# Mutational analysis of an antibody Fv designed against a ferric uptake regulator family protein

The target is a ferric uptake regulator family protein from Pedobacter, possibly a single domain of it. Its modelled binding site is mostly helical and mixes aromatic, aliphatic and charged side chains.

Target sequence: MEDQIVNRLRQHGYQLGLRRMIIIQELCRLNRIESAEDFWLILREQHGISWATVYTNLRILVSIGLMEKEAGLKKSCAYRLIHTDHPVIPAYVRT

Starting Fv: VH: EVQLLESGGGLVQPGGSLRLSCAASGFTFSSYIMGWVRQAPGKGLEWVSSISSSGSRTYYADSVKGRFTISRDNSKNTLYLQMNSLRAEDTAVYYCAKLSFSPDPDDPMYWGQGTLVTVSS VL: DIQMTQSPSSLSASVGDRVTITCRASQYIFFFLNWYQQKPGKAPKLLIYSASSLQSGVPSRFSGSGSGTDFTLTISSLQPEDFATYYCQQPNNIELTFGQGTKVEIK

Numbering is sequential along each chain. Binder residues carry the prefix VH or VL, and unprefixed residues belong to the target. The site includes the helical residues E37, D38, W40, L41, R44, E45, W51, A52 and Y55, with K75 in a nearby loop.

All structures and binding effects are computed, not measured. Each step mutates the incumbent, the best design so far.

## Step 1: VH S100Y + VH F101M + VH D104E

The model predicts that these CDR-H3 mutations weaken the interface. VH F101 originally packs against E37, W40 and W51, while the other two positions make only marginal contact. The variant cannot be placed reliably; loss of the ring is a plausible cause, though it is not isolated.

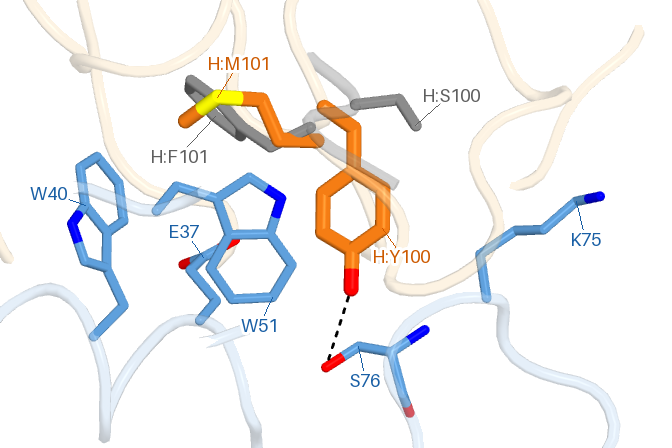
VH F101M + VH S100Y near E37, W40 and W51, with old side chains gray, new ones orange and target residues blue. These views use one predicted model apiece and draw its polar contacts as dashes; some don't hold up in repeat predictions, and the text doesn't count them.

## Step 2: VH I33V + VL N92D + VL I94L

For predicted binding, this combination is detrimental. In the incumbent, VH I33 lies against E37 and L41, VL I94 meets W40, L41 and R44, and VL N92 hydrogen-bonds to the A52 backbone. The variant's pose is uncertain. Even these similar side chains may fit poorly, and aspartate lacks asparagine's hydrogen-bond donor.

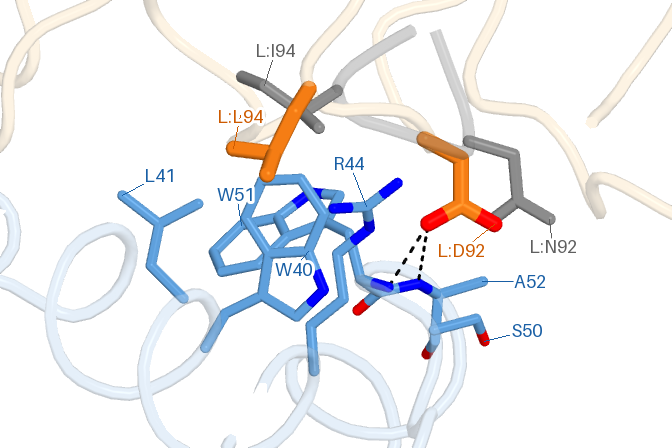
VL N92D + VL I94L beside W40, L41, R44 and A52.

## Step 3: VH P103F + VL N92L

For this variant, computed affinity declines. VH P103 normally rests on Y55, and VL N92 bonds to A52. No dependable pose emerges, but phenylalanine may relax a loop that proline constrains, and leucine offers no side-chain hydrogen bond.

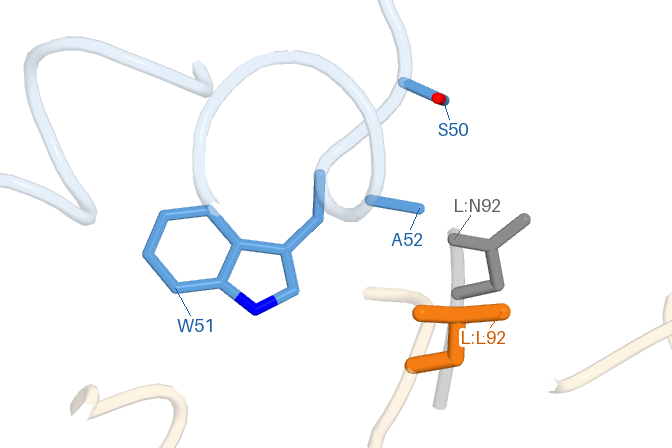
VL N92L with S50, W51 and A52.

## Step 4: VH S102F + VL N93D

According to the model, this pair strengthens the interface, and it becomes the incumbent. Both original residues only graze the target. VH F102 now packs against E37, W51 and Y55, while VL D93 forms a salt bridge with R44, which also pairs with VL E95. Aromatic burial and charge complementarity could each contribute.

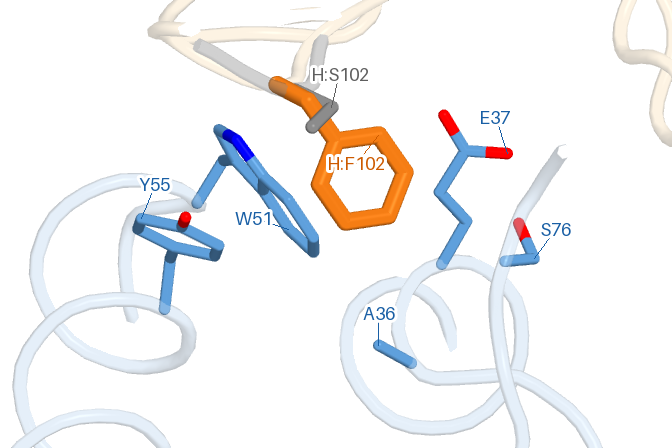
VH S102F among A36, E37, W51 and Y55.

## Step 5: VH F101R + VL F32V

These mutations are predicted to be detrimental to binding. The incumbent's VH F101 covers E37, W40 and W51, and VL F32 covers W51, A52 and Y55. Their replacements scarcely reach the target, the pose shifts, and VH Y32 loses K75. New hydrogen bonds from VH S53 to E37 apparently cannot offset the lost packing.

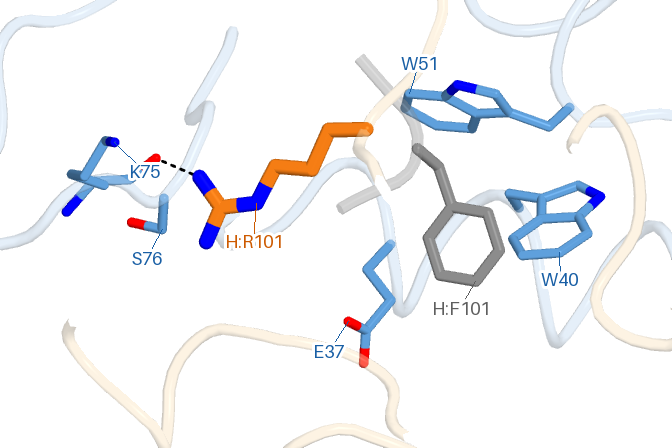
VH F101R near E37, W40, W51 and K75.

## Step 6: VH S53D + VH P103S

Expected affinity falls sharply for this variant. Beforehand, VH S53 lightly contacts D38 and VH P103 lies against Y55; afterwards, the model finds no reliable arrangement. Repulsion between the new aspartate and D38 is one possible cause, and loss of the proline ring is another.

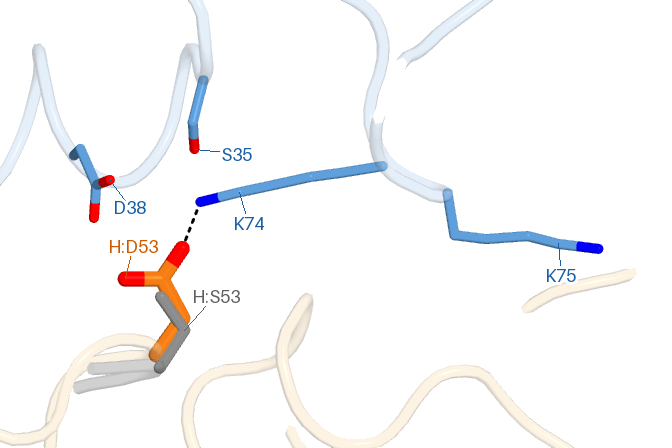
VH S53D beside S35, D38, K74 and K75.

## Step 7: VL F32D + VL I94T

The model indicates that this pair greatly weakens the interface. It removes the VL F32 ring from W51, A52 and Y55, and shortens VL I94, which contacts L41 and R44. The new pose is unresolved, but smaller, polar side chains probably suit these largely nonpolar contacts poorly.

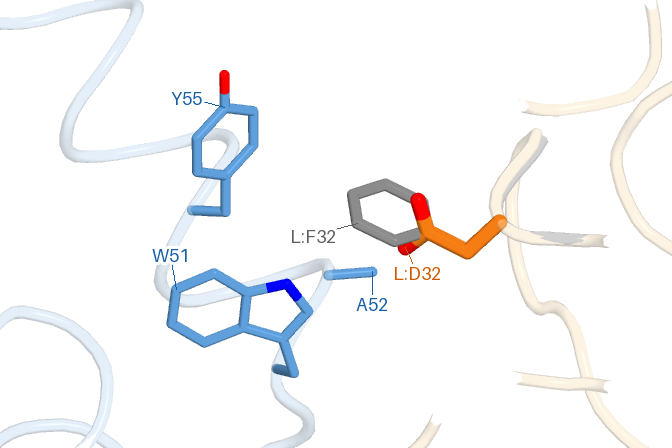
VL F32D with W51, A52 and Y55, the variant superimposed on the earlier design's pose.

## Step 8: VH Y59H + VH F101P

For modelled binding, these changes are strongly detrimental. VH Y59 packs against L41 in the incumbent, and VH F101 supplements its ring contacts with a backbone hydrogen bond to W51. Proline lacks both an aromatic ring and a backbone NH, which may matter, although the variant has no trustworthy pose.

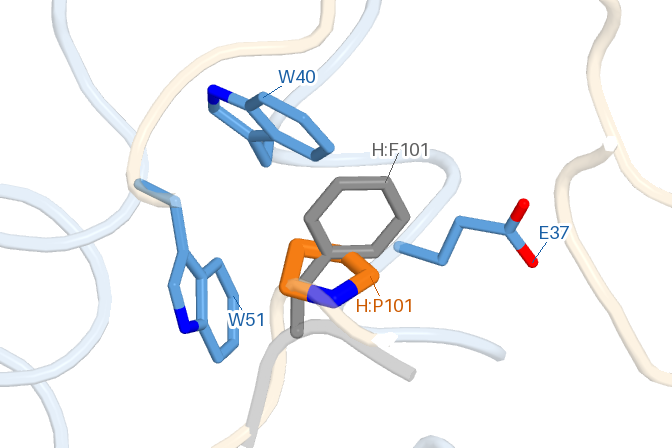
VH F101P next to E37, W40 and W51.

## Step 9: VH Y32A + VH F102E

This variant's predicted affinity drops steeply. It gives up the rings that VH Y32 sets against K75 and VH F102 against E37, W51 and Y55. Its own contacts cannot be assigned, but glutamate near E37 could add repulsion to the loss of packing.

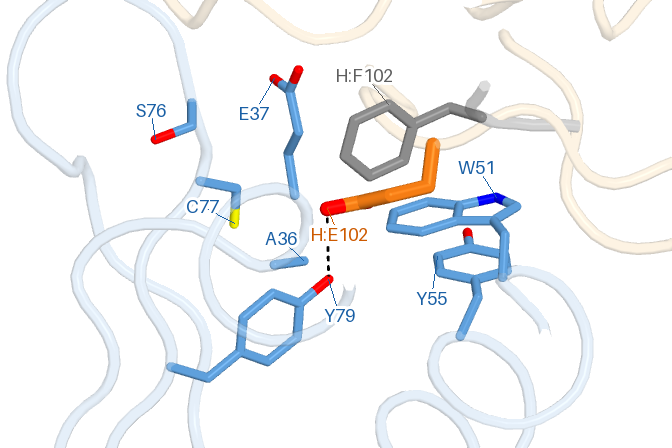
VH F102E among E37, W51, Y55 and Y79.

## Step 10: VH Y32D + VL E95Y

In the model, these mutations weaken the interface severely. Tyrosine cannot reproduce the salt bridge between VL E95 and R44, and aspartate lacks the broad face that VH Y32 presents to K75. With no secure pose, there is no evidence that the new acid pairs with that lysine.

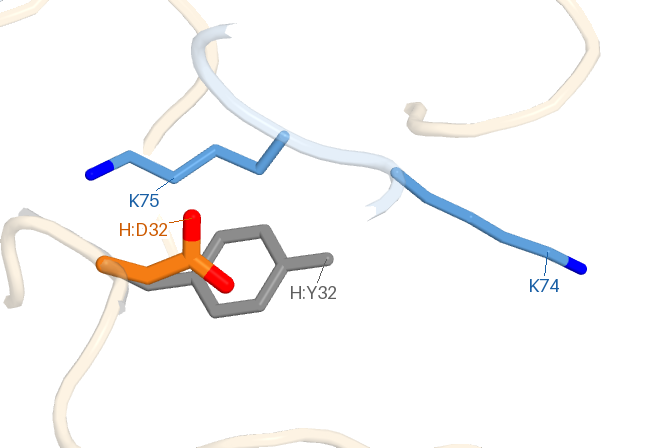
VH Y32D near K74 and K75, the variant overlaid on the earlier design's pose.

## Step 11: VH Y32S + VH F101W + VL F32I

The combination is computed to be highly detrimental. It alters the rings contacting K75 (VH Y32) and W51 (VH F101 and VL F32), and leaves the binding mode uncertain. Tryptophan may be too bulky, but the removal of the other two rings could equally explain the result.

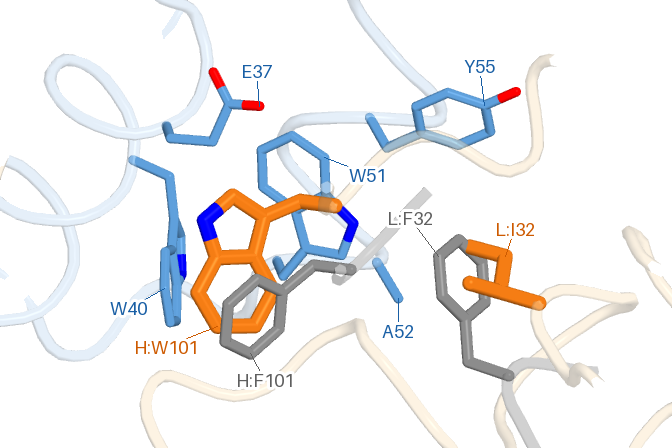
VH F101W + VL F32I with W40, W51, A52 and Y55.

## Step 12: VH P103G + VL I94L

Modelled affinity declines markedly. VH P103 originally contacts Y55, and VL I94 contacts L41 and R44; their replacements cannot be located with confidence. Glycine may loosen CDR-H3, and leucine branches differently from isoleucine. As in step 2, VL I94L is not tested alone.

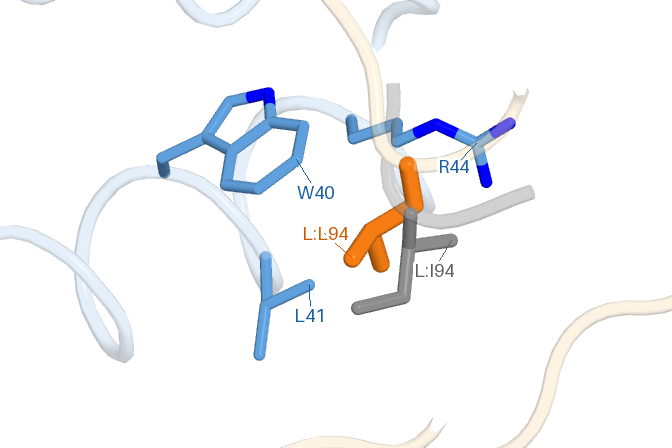
VL I94L beside W40, L41 and R44.

## Step 13: VH R57P + VH D104W

The model suggests that this pair leaves interface strength about the same, and the incumbent stays. The VH R57 salt bridge to E45 disappears, while VH W104 brushes Y55 where the aspartate has no persistent contact. Either that bridge is dispensable or the two changes offset each other.

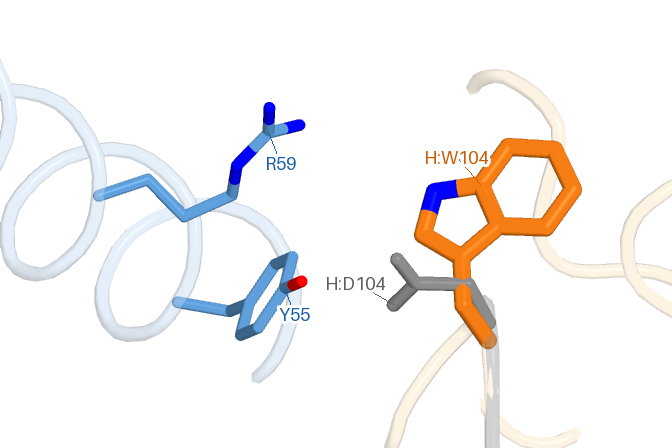
VH D104W near Y55 and R59.

## Step 14: VL F31I + VL N92H

For predicted binding, this pair is beneficial, and it is carried forward. VL H92 packs against A52 in place of the asparagine's hydrogen bonds to W51 and A52. VL position 31 has no stable target contact before or after. VH F102 gains packing with A36 and Y79, so the benefit may be indirect.

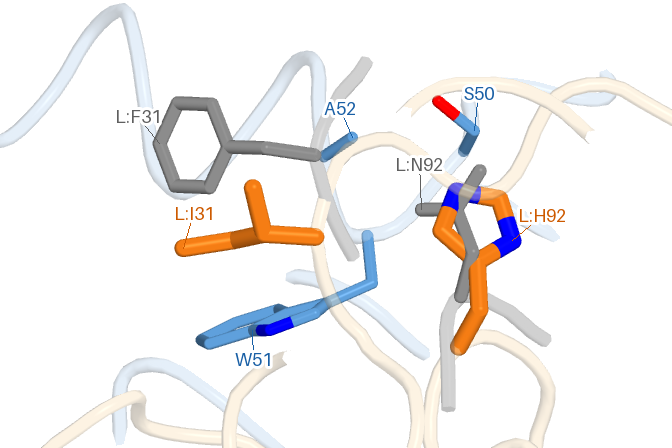
VL N92H + VL F31I with S50, W51 and A52.

## Step 15: VH S30D + VL P91H + VL H92N

Computed affinity improves, making this variant the incumbent. Restored VL N92 trades packing on A52 for hydrogen bonds to the W51 and A52 backbones. VH D30 comes just within reach of K74, perhaps through charge attraction, and VL H91 skims W51 as the proline does.

Elsewhere, VH R57 and VH Y59 add contacts with E45 and VL F30 reaches Y55, while VH S53 loses a backbone hydrogen bond to D38 and VH F102 leaves Y79. No single mutation can be credited.

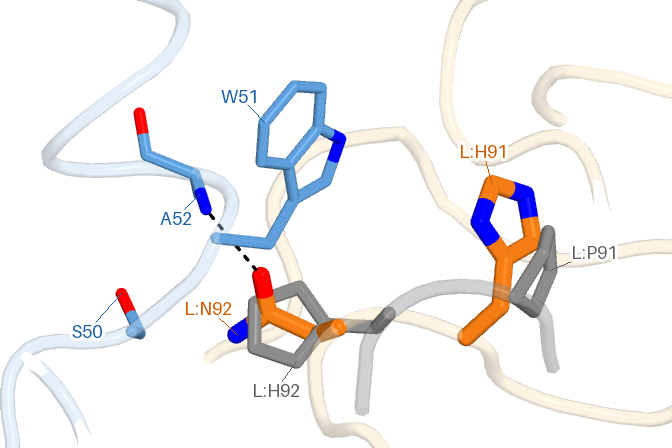
VL H92N + VL P91H beside S50, W51 and A52.

## Step 16: VH S52G + VH F102Y

The modelled interface is about as strong with these mutations, which are not retained. VH Y102 keeps W51 and Y55 and hydrogen-bonds to Y79, but its other packing moves from A36, E37, K75 and S76 to K69, C77 and Y79. VH position 52 remains marginal. Losses elsewhere, including VH I33 against E37, may balance the gains.

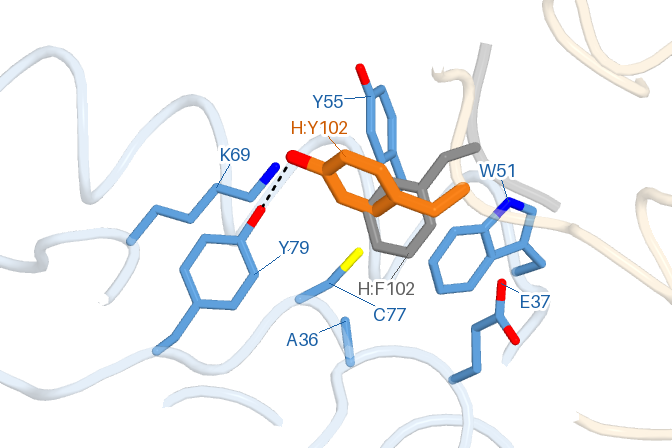
VH F102Y among W51, Y55, K69, C77 and Y79.

## Step 17: VH Y32F + VH F101V

This pair is predicted to be very detrimental. VH V101 retains W40 and W51 but loses the phenylalanine's packing and backbone hydrogen bond with E37. VH F32 drops a faint K75 contact, VH S53 switches from D38 to E37, and VH R57 shifts its packing from I42 and E45 to L41. Valine may be too small to hold the original arrangement.

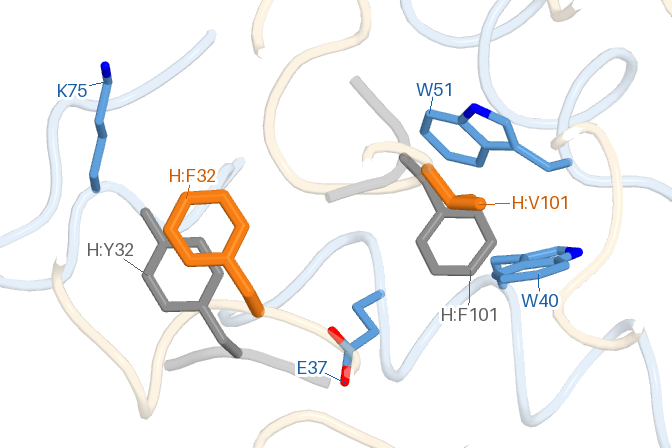
VH F101V + VH Y32F with E37, W40, W51 and K75.

## Step 18: VH R57E + VH F101Y

Expected affinity declines greatly, and the Fv adopts a different pose. VH E57 lies against W40 and W51 instead of I42 and E45, while VH Y101 leaves E37, W40 and W51 for C77. Repulsion from E45 or poor accommodation of the added hydroxyl could disfavor the original pose.

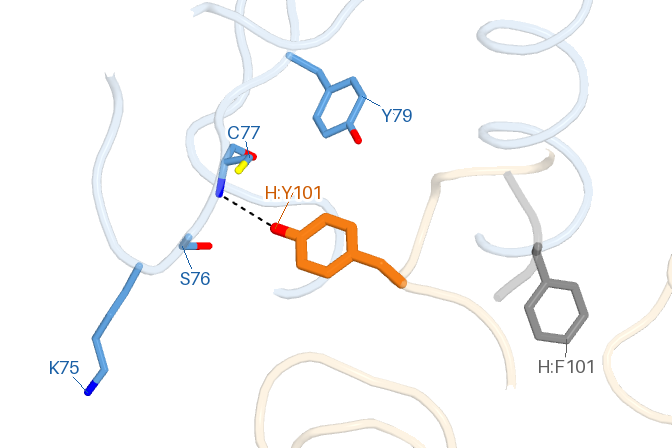
VH F101Y near K75, S76, C77 and Y79, with the old binder superimposed on the new pose.

## Final design: VH S30D + VH S102F + VL F31I + VL P91H + VL N93D

The best design is the step 15 variant, which accumulates the changes of steps 4, 14 and 15, with VL position 92 back at asparagine. Its interface is confidently modelled, and its predicted binding is far better than the starting Fv's.

Final sequence: VH: EVQLLESGGGLVQPGGSLRLSCAASGFTFDSYIMGWVRQAPGKGLEWVSSISSSGSRTYYADSVKGRFTISRDNSKNTLYLQMNSLRAEDTAVYYCAKLSFFPDPDDPMYWGQGTLVTVSS VL: DIQMTQSPSSLSASVGDRVTITCRASQYIFIFLNWYQQKPGKAPKLLIYSASSLQSGVPSRFSGSGSGTDFTLTISSLQPEDFATYYCQQHNDIELTFGQGTKVEIK

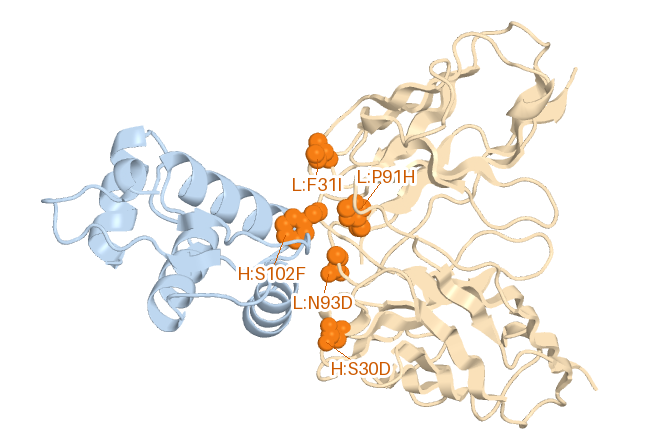
The final complex, with the target pale blue, the binder pale orange and side chains that differ from the start as orange spheres.

## What the predictions favor

The predictions favor an aromatic cluster around W40, W51, A52 and Y55, built from VH F101, VH F102, VL F30 and VL F32, with VH P103 alongside. VH position 102 appears to accept tyrosine too. Every variant replacing VH F101, VH P103, VL F32, VL I94 or VH Y32 fares worse, although each also carries other mutations.

Around this cluster, the favored design sets isoleucines (VH I33 and VL I94) against L41, and acids against basic residues: VL D93 and VL E95 at R44, and VH D104 at K75. VL N92 hydrogen-bonds to the target backbone, though histidine also appears in an improved design. The VH R57 salt bridge to E45 seems less essential.

The changes to avoid, on these predictions, are shrinking or charging the central aromatic residues, removing the acid at VL position 95, and placing new acids near E37, D38 or E45. Even conservative substitutions at VH F101 and VL I94 warrant caution.